The binder covers a patch of the target where greasy side chains, two phenylalanines and isoleucine among them, lie beside a cluster of arginines. One part of this surface therefore offers hydrophobic packing, and another offers positive charge. The target is a DUF3562 domain-containing protein from Streptomyces chartreusis, and the binder is an 83-residue helical minibinder. Every structure and outcome below is computed: a structure prediction model's view of the interface, not an assay, decides each label.

Target sequence: MENDNAVTESKAIEQVLERLKARYTEVEPAAVSAAVKAAEGRLRGARIRGFVPIFVERRARAELDASGKHAESSGPA
Starting binder sequence: SKWVKKQVKKLIKYFFKELRKKFSKKKAEKILKKFEKKAEKILEKYRKEYGEDEGDGPTDPSLDVLEEITELANQFLEKYLDQ

Structure prediction before any mutation:
Amino acid sequence: MENDNAVTESKAIEQVLERLKARYTEVEPAAVSAAVKAAEGRLRGARIRGFVPIFVERRARAELDASGKHAESSGPA
Amino acid sequence: SKWVKKQVKKLIKYFFKELRKKFSKKKAEKILKKFEKKAEKILEKYRKEYGEDEGDGPTDPSLDVLEEITELANQFLEKYLDQ
């Protein structure tokens, strides 16, 4: 078996990072990257890797939303 | 939902392949049946709580289901492949 999953996982996580940077424009890119890396760390020991990018994005978004640094709180409400 | 069922099929394929690295087909199938029984209970719980969705994409409930089933699969692999 070749290591296509590792390459595909890295590419997908890079896409997650770019999406989150684009969504959280008021957050420093380094802070967005840190949220993604933390989510990756939580999943590093998992044997099943096929959904890691999906779970990484989900966890990173939850962390960034909880931080309250996004200016969205002053939005349409 | 169609999306969750599709992802669980992918997960089962990987799960069985990992078991076959250590176990015969017969043994791996026995372990798989135990996993599938528990995974079906998770799916039924979410179906009762959120209903059947019609979309072909992920939803928050479908991601919760997938993550819970994936964690179950990882626990099985750790139990059977690590010792």
């Amino acid at each position: 078996m070749e290591n296509d999953n590792a390459v595909t996982e890295s590419k997908a996580i890079e896409q997650v990072l770019e999406r989150l940077k684009a969504r959280y424009t008021e957050v420093e890119p380094a802070a967005v990257s840190a949220a993604v890396k933390a989510a990756e760390g939580r999943l590093r020991g998992a044997r099943i890797r096929g959904f890691v990018p999906i779970f990484v994005e989900r966890r990173a978004r939850a962390e960034l939303d909880a931080s309250g640094k996004h200016a969205e709180s002053s939005g349409p409400a | 939902s169609k999306w969750v069922k599709k992802q669980v099929k992918k997960l089962i394929k990987y799960f069985f392949k990992e078991l076959r690295k250590k176990f015969s087909k017969k043994k791996a199938e026995k372990i798989l049946k135990k996993f599938e029984k528990k995974a079906e209970k998770i799916l039924e719980k979410y179906r009762k709580e959120y209903g059947e969705d019609e979309g072909d994409g992920p939803t928050d409930p479908s991601l919760d289901v997938l993550e819970e089933i994936t964690e179950l699969a990882n626990q099985f692999l750790e139990k059977y492949l690590d010792q």

In the starting model, the binder meets the target through helix 1 and helix 3. Binder residues Gln7 and Leu11, on helix 1, pack against target Phe51. On helix 3, Leu66 lies on target Phe51 and Phe55, Thr70 on Ile48 and Phe55, and Leu77 on Arg47 and Ile48. Around this greasy core, binder acids pair with target arginines: Asp64 with Arg58, Glu67 with Arg58 and Arg59, and Asp82 with Arg47. Binder Asn74 packs on target Ala46 and Ile48, and its side chain hydrogen-bonds to the backbone of Arg47 and Ile48. This design is the first running best.

## Variant 1: L63M/E67A

Both changes are on binder helix 3. Leu63 packs on target Arg58, while Glu67 packs on Phe55 and forms salt bridges with Arg58 and Arg59. Methionine keeps position 63 hydrophobic; alanine leaves position 67 small and uncharged.

The predicted interface score for L63M/E67A is likely worse than that of the running best, which stays in place. The model finds no placement it trusts, so there are no new contacts to read. Losing the negative charge opposite two arginines may contribute, but the pair doesn't separate the two changes.

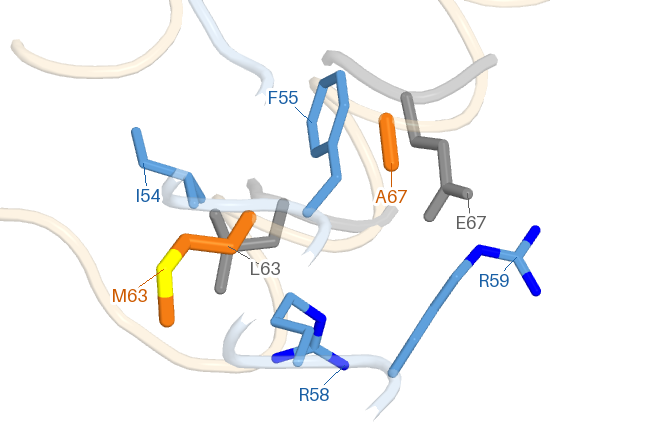
Close-up of L63M/E67A, with the old side chains gray, the new ones orange, and target residues Ile54, Phe55, Arg58 and Arg59 blue. These views use one predicted model apiece and draw its polar contacts as dashes; a bond that most other predictions lack is treated as absent in the text.

## Variant 2: E67D

Here Glu67 changes alone. It still packs on target Phe55 and bridges Arg58 and Arg59 in the running best. Aspartate keeps the negative charge on a shorter side chain.

Per the model, E67D probably lowers affinity for the target, and the running best is unchanged. The predicted pose is too uncertain to show where Asp67 goes. Since the charge is the same, the likely problem is size: the shorter side chain may not serve both Phe55 and the arginines.

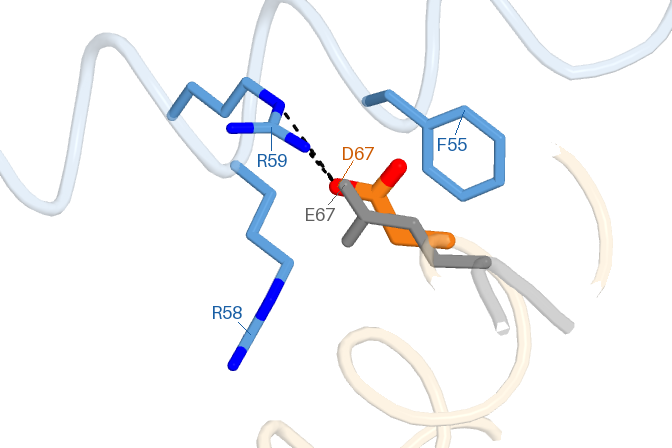
Close-up of E67D beside target residues Phe55, Arg58 and Arg59.

## Variant 3: L11M

Leu11 sits on binder helix 1 and packs on target Phe51. Methionine is also hydrophobic, but longer and more flexible.

L11M appears to have no real effect on predicted binding to the target, so the running best keeps Leu11. In the model, Met11 still packs on Phe51 and also reaches Ile48. The likely reason for the tie is that both side chains give this greasy surface a similar hydrophobic partner.

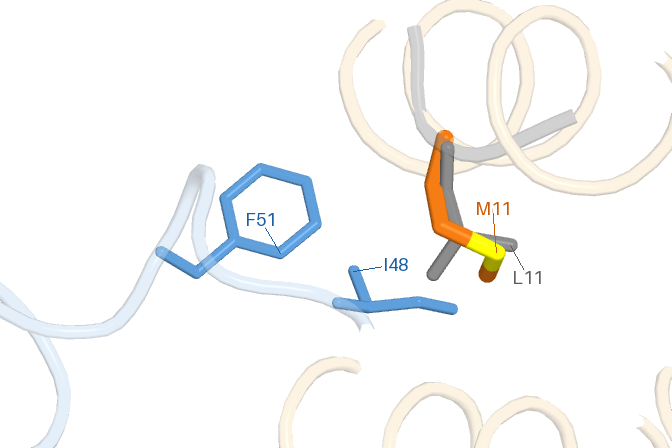
Close-up of L11M beside target residues Ile48 and Phe51.

## Variant 4: Q7N/E78D

Two shorter side chains come in together. Gln7, on binder helix 1, packs on target Phe51. Glu78, on helix 3, makes only slight contact with target Arg47. Asparagine keeps the amide at position 7, and aspartate keeps the acid at position 78.

The predicted interface score for Q7N/E78D is likely better than that of the running best. Both changes are carried forward. Asn7 still packs on Phe51, while Asp78 now forms a salt bridge with Arg47. That new pairing of opposite charges may help, though the gain belongs to the pair as tested.

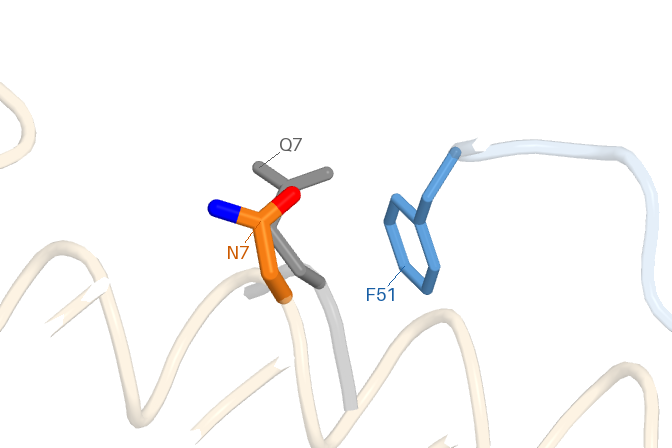
Close-up of Q7N beside target residue Phe51.

## Variant 5: D60V/L77W

Asp60, at the start of binder helix 3, has no steady contact with the target in the running best. Leu77, farther along the helix, packs on target Arg47 and Ile48. Valine removes a charge; tryptophan adds a large aromatic ring.

Per the model, D60V/L77W probably lowers affinity for the target, and neither change is kept. Val60 only grazes Arg58, and Trp77 packs on the same residues as Leu77 did. Nearby, however, Asp78 loses its salt bridge with Arg47. The bulk of tryptophan may disturb that pairing, but the two changes aren't tested apart.

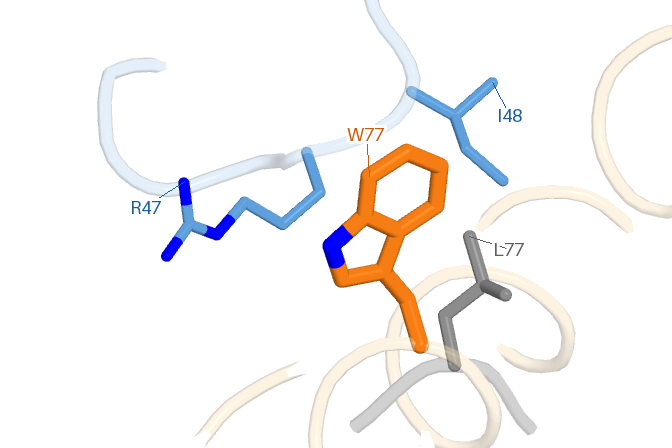
Close-up of L77W beside target residues Arg47 and Ile48.

## Variant 6: E67L/L77M

Both positions are on binder helix 3. Glu67 packs on target Phe55 and bridges Arg58 and Arg59; Leu77 packs on Arg47 and Ile48. Leucine swaps charge for grease at 67, while methionine stays hydrophobic at 77.

E67L/L77M appears to impair predicted binding to the target severely, and the running best stands. No reliable pose emerges, so the fate of each contact is unknown. Leucine could still suit Phe55 but can't pair with the arginines, which may be part of the cost.

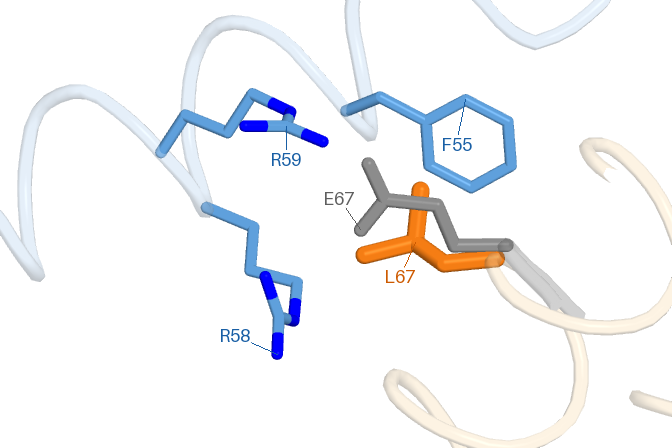
Close-up of E67L, laid onto the earlier design's pose, beside target residues Phe55, Arg58 and Arg59.

## Variant 7: K17S/N74D

Lys17, on binder helix 1, has no steady contact with the target. Asn74, on helix 3, packs on target Ala46 and Ile48, and its side chain hydrogen-bonds to the backbone of Arg47 and Ile48. Serine removes a positive charge; aspartate adds a negative one.

The predicted interface score for K17S/N74D is likely far better than that of the running best, so both changes go forward. Ser17 still doesn't touch the target. Asp74 keeps the earlier contacts and also packs on Arg47. Elsewhere, Asp60 now packs on and bridges Arg58, while Glu67 packs on Arg59 but gives up its bridge to Arg58. The contacts don't show which change matters more.

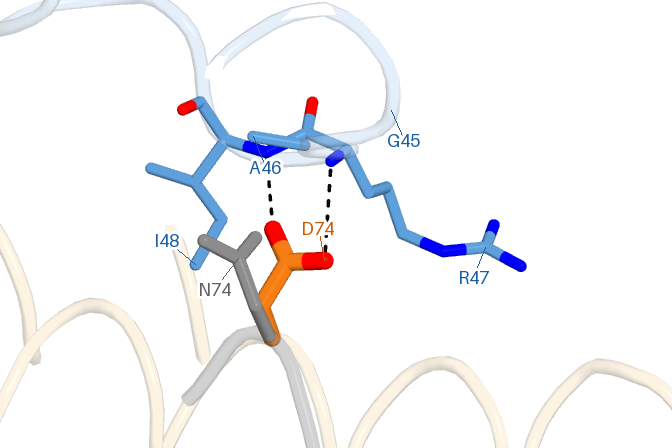
Close-up of N74D beside target residues Gly45, Ala46, Arg47 and Ile48.

## Variant 8: L66K/E71Y

Leu66, on binder helix 3, packs on target Phe51 and Phe55. Glu71, on the same helix, forms a salt bridge with Arg59. Lysine puts a positive charge at 66, and tyrosine replaces the acid at 71 with a neutral aromatic.

Per the model, L66K/E71Y probably lowers affinity for the target by a large margin, and the running best is kept. The new side chains have no dependable placement. A likely reason is charge: the pair puts a positive group against a greasy, arginine-rich surface and removes a negative one.

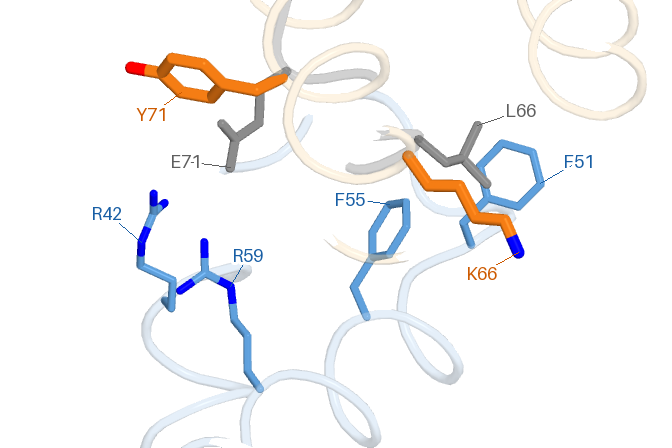
Close-up of L66K/E71Y, laid onto the earlier design's pose, beside target residues Arg42, Phe51, Phe55 and Arg59.

## Variant 9: E67D

This change now meets a different background. In the current running best, Glu67 packs on target Phe55 and Arg59 and bridges Arg59.

E67D appears to impair predicted binding to the target, here by a large margin, so Glu67 stays. As in the earlier background, the model can't place the variant with confidence. The shorter acid again keeps the charge, which makes lost reach the likelier explanation.

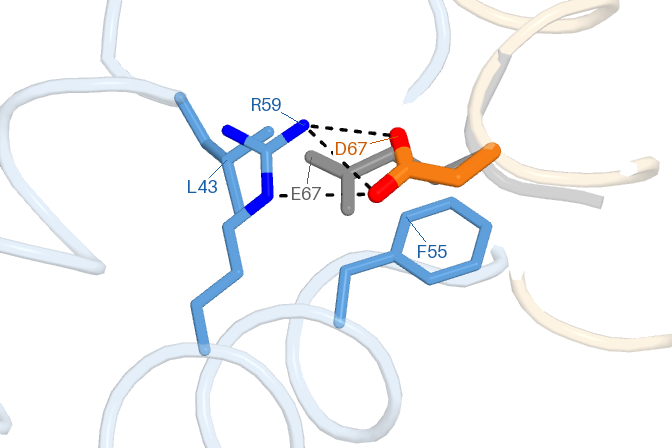
Close-up of E67D in the later background, beside target residues Leu43, Phe55 and Arg59.

## Variant 10: T70G

Thr70, midway along the contacting stretch of binder helix 3, packs on target Ile48 and Phe55. Glycine has no side chain beyond a hydrogen.

The predicted interface score for T70G is likely far worse than that of the running best, which doesn't change. The model offers no trustworthy pose. Glycine leaves nothing to fill the space between Ile48 and Phe55, a plausible source of the loss.

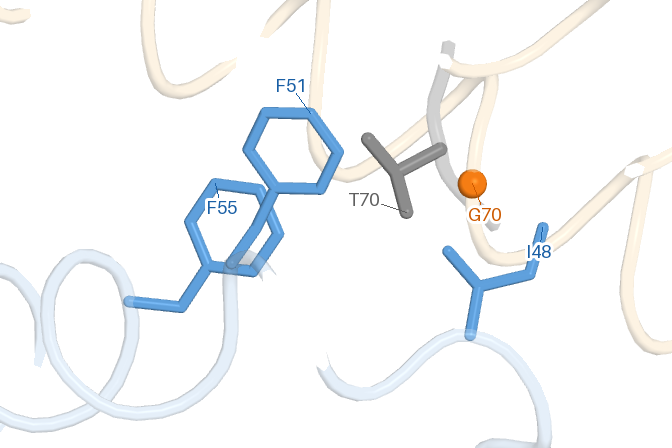
Close-up of T70G beside target residues Ile48, Phe51 and Phe55.

## Variant 11: D74N

Asp74, on binder helix 3, packs on target Ala46, Arg47 and Ile48, and its side chain hydrogen-bonds to the backbone of Arg47 and Ile48. Asparagine is nearly the same size but neutral. The change restores the starting residue here, while Ser17 remains.

Per the model, D74N probably boosts affinity for the target, and it becomes the running best. Asn74 keeps the backbone hydrogen bonds and the packing on Ala46 and Ile48, but not the packing on Arg47. These contacts alone don't explain the gain; a neutral amide may simply suit this spot better than an acid. The result also isolates K17S: with Asn74 back, serine at 17 is still predicted to beat lysine.

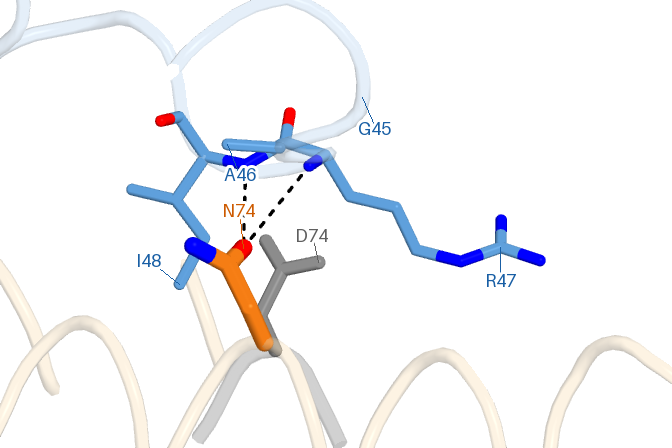
Close-up of D74N beside target residues Gly45, Ala46, Arg47 and Ile48.

## Variant 12: Y14E

Tyr14, on binder helix 1, packs on target Ile48. Glutamate replaces its aromatic ring with a negative charge.

Y14E appears to impair predicted binding to the target, so Tyr14 stays. Glu14 still packs on Ile48, and its side chain gains hydrogen bonds to the backbone of Arg49 and Gly50. Other contacts shift: Leu11 leaves Ile48, and Asp60 loses its packing on Arg58 and its bridge to Arg61. Glu67 gains a bridge to Arg58, and the backbone of Asp60 a hydrogen bond to that arginine. Glutamate's new polar contacts may not repay the lost aromatic surface.

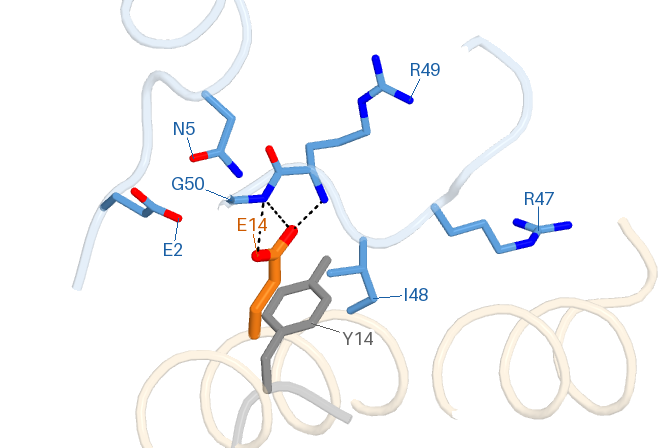
Close-up of Y14E beside target residues Glu2, Asn5, Arg47, Ile48, Arg49 and Gly50.

## Variant 13: Y14E/D60P

The change at 14 returns, now with one at 60. Tyr14 packs on target Ile48; Asp60, at the start of binder helix 3, packs on Arg58 and bridges Arg58 and Arg61. Proline is uncharged.

The predicted interface score for Y14E/D60P is likely far worse than that of the running best, and neither change is adopted. Glu14 makes the same contacts as in Y14E alone, but Pro60 only brushes Arg58. Glu67 gains a bridge to Arg58 yet no longer packs on Arg59, and Leu11 leaves Ile48. Losing the acid at 60 may deepen the penalty.

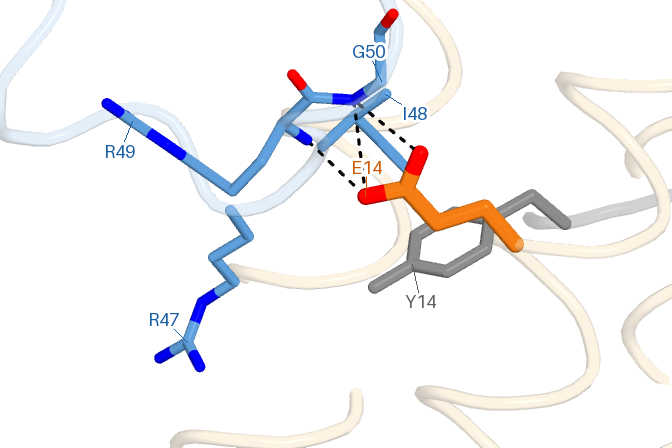
Close-up of Y14E, from the variant that also carries D60P, beside target residues Arg47, Ile48, Arg49 and Gly50.

## Variant 14: E71D/N74W

Both changes are on binder helix 3. Glu71 bridges target Arg59; Asn74 packs on Ala46 and Ile48 and hydrogen-bonds to the backbone of Arg47 and Ile48. Aspartate shortens the acid, and tryptophan replaces a small amide with a large ring.

Per the model, E71D/N74W probably lowers affinity for the target by a large margin, leaving the running best as it is. No pose is secure enough to interpret. Tryptophan's bulk may not fit where asparagine does, though the shortened acid could also contribute.

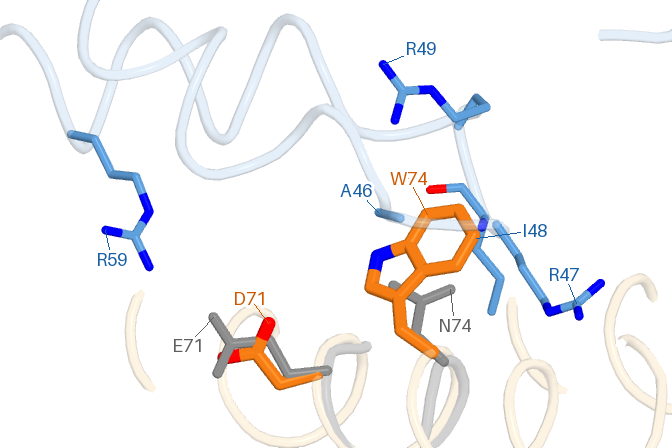
Close-up of E71D/N74W, laid onto the earlier design's pose, beside target residues Ala46, Arg47, Ile48, Arg49 and Arg59.

## Variant 15: Q75K

Gln75 is on binder helix 3 but has no steady contact with the target. Lysine adds a positive charge.

Q75K appears to have no real effect on predicted binding to the target, and Gln75 is retained. Lys75 doesn't touch the target either, which fits the flat result.

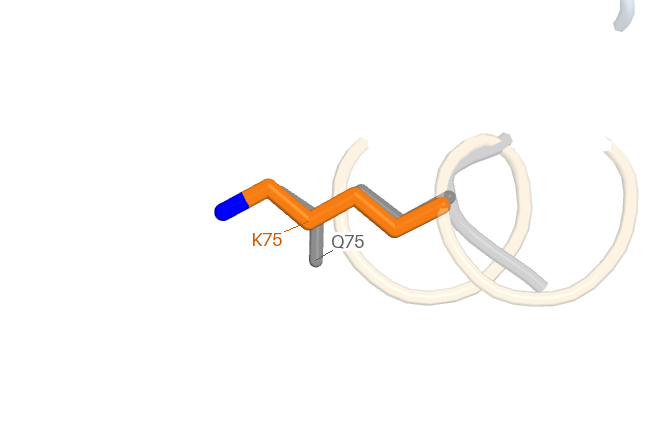
Close-up of Q75K, where no target residue lies close enough to be drawn.

## Variant 16: P61A

Pro61, near the start of binder helix 3, has no steady contact with the target. Alanine is smaller and lacks proline's ring.

The predicted interface score for P61A is likely far worse than that of the running best, so Pro61 stays. Ala61 makes no contact, but its surroundings change: Asp60 loses its packing on Arg58 and its bridge to Arg61, and Glu67 no longer packs on Arg59. The effect is probably indirect, through those neighbors.

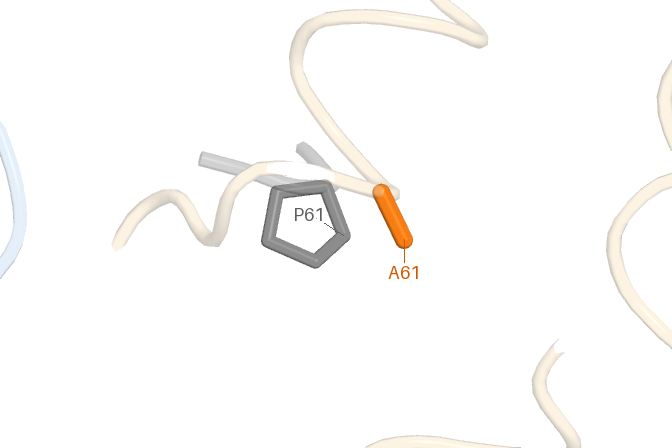
Close-up of P61A, where no target residue lies close enough to be drawn.

## Variant 17: D60P

Asp60 now changes alone. It packs on target Arg58 and bridges Arg58 and Arg61; proline can't carry that charge.

Per the model, D60P probably lowers affinity for the target by a large margin, and Asp60 is kept. Pro60 has only marginal contact with Arg58. The lost salt bridges are the likely reason, and this variant shows that the change is costly even with Tyr14 in place.

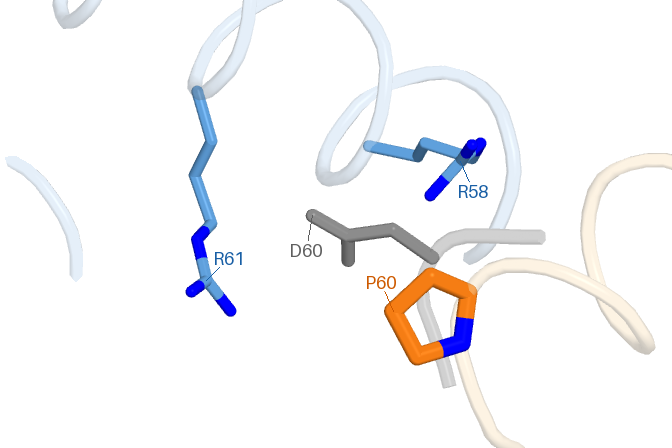
Close-up of D60P beside target residues Arg58 and Arg61.

## Variant 18: E71W

Glu71, on binder helix 3, forms a salt bridge with target Arg59. Tryptophan is large, aromatic and uncharged.

E71W appears to impair predicted binding to the target severely, so the running best keeps Glu71. Trp71 finds no steady contact. Asp60 also loses its bridge to Arg61, though its backbone gains a hydrogen bond to Arg58. Loss of the acid opposite Arg59 is the simplest likely reason.

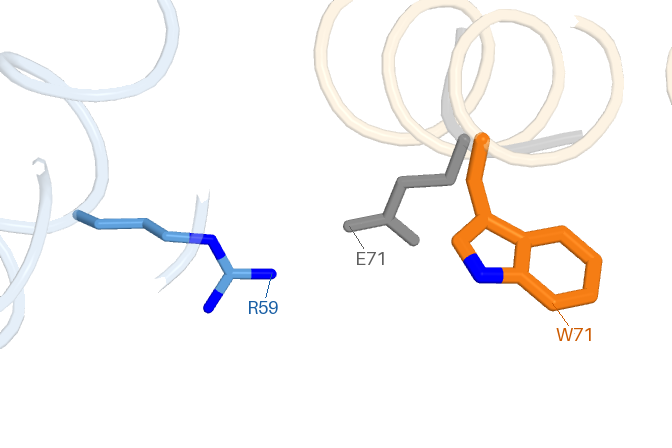
Close-up of E71W beside target residue Arg59.

## The final design

The overall best is the D74N variant, which differs from the start by Q7N, K17S and E78D. It is predicted to be far better than the start, with a confidently modelled interface.

Final binder sequence: SKWVKKNVKKLIKYFFSELRKKFSKKKAEKILKKFEKKAEKILEKYRKEYGEDEGDGPTDPSLDVLEEITELANQFLDKYLDQ

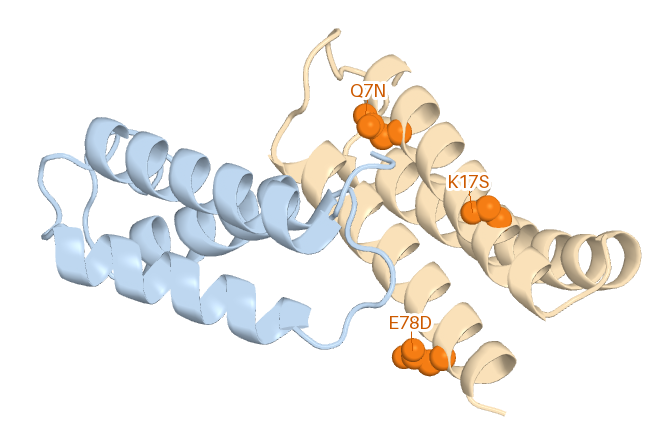
The whole final complex, with the target pale blue, the binder pale orange, and the side chains that differ from the start shown as orange spheres.

## What this target wants from a binder

The predictions favor a greasy center on the binder. Leu11 and Leu66 cover target Phe51, with Leu66 also on Phe55, while Tyr14 and Thr70 help cover Ile48. Methionine does as well as leucine at 11. Glutamate is worse at 14, and glycine much worse at 70. Lysine at 66 also looks unwise, although it is tested only alongside E71Y.

Around that center, the predictions favor acids facing the target's arginines: Asp60 for Arg58 and Arg61, Glu67 and Glu71 for Arg59, and Asp78 for Arg47. Length matters at 67, where aspartate alone loses in two backgrounds. Proline at 60 and tryptophan at 71 are each costly alone. The value of Asp78 is less certain, because it arrives with Asn7.

Position 74 favors a compact, neutral asparagine that can hydrogen-bond to the target's backbone. Aspartate is predicted to be weaker, and tryptophan fares badly in a pair. At 77, leucine remains the safest choice, since methionine and tryptophan appear only in losing pairs.

Residues off the interface deserve care too. Serine is favored over lysine at 17 and proline over alanine at 61, though neither position touches the target; position 75 tolerates lysine. The main things to avoid are removing acids that face arginines, shortening Glu67, and emptying the greasy center.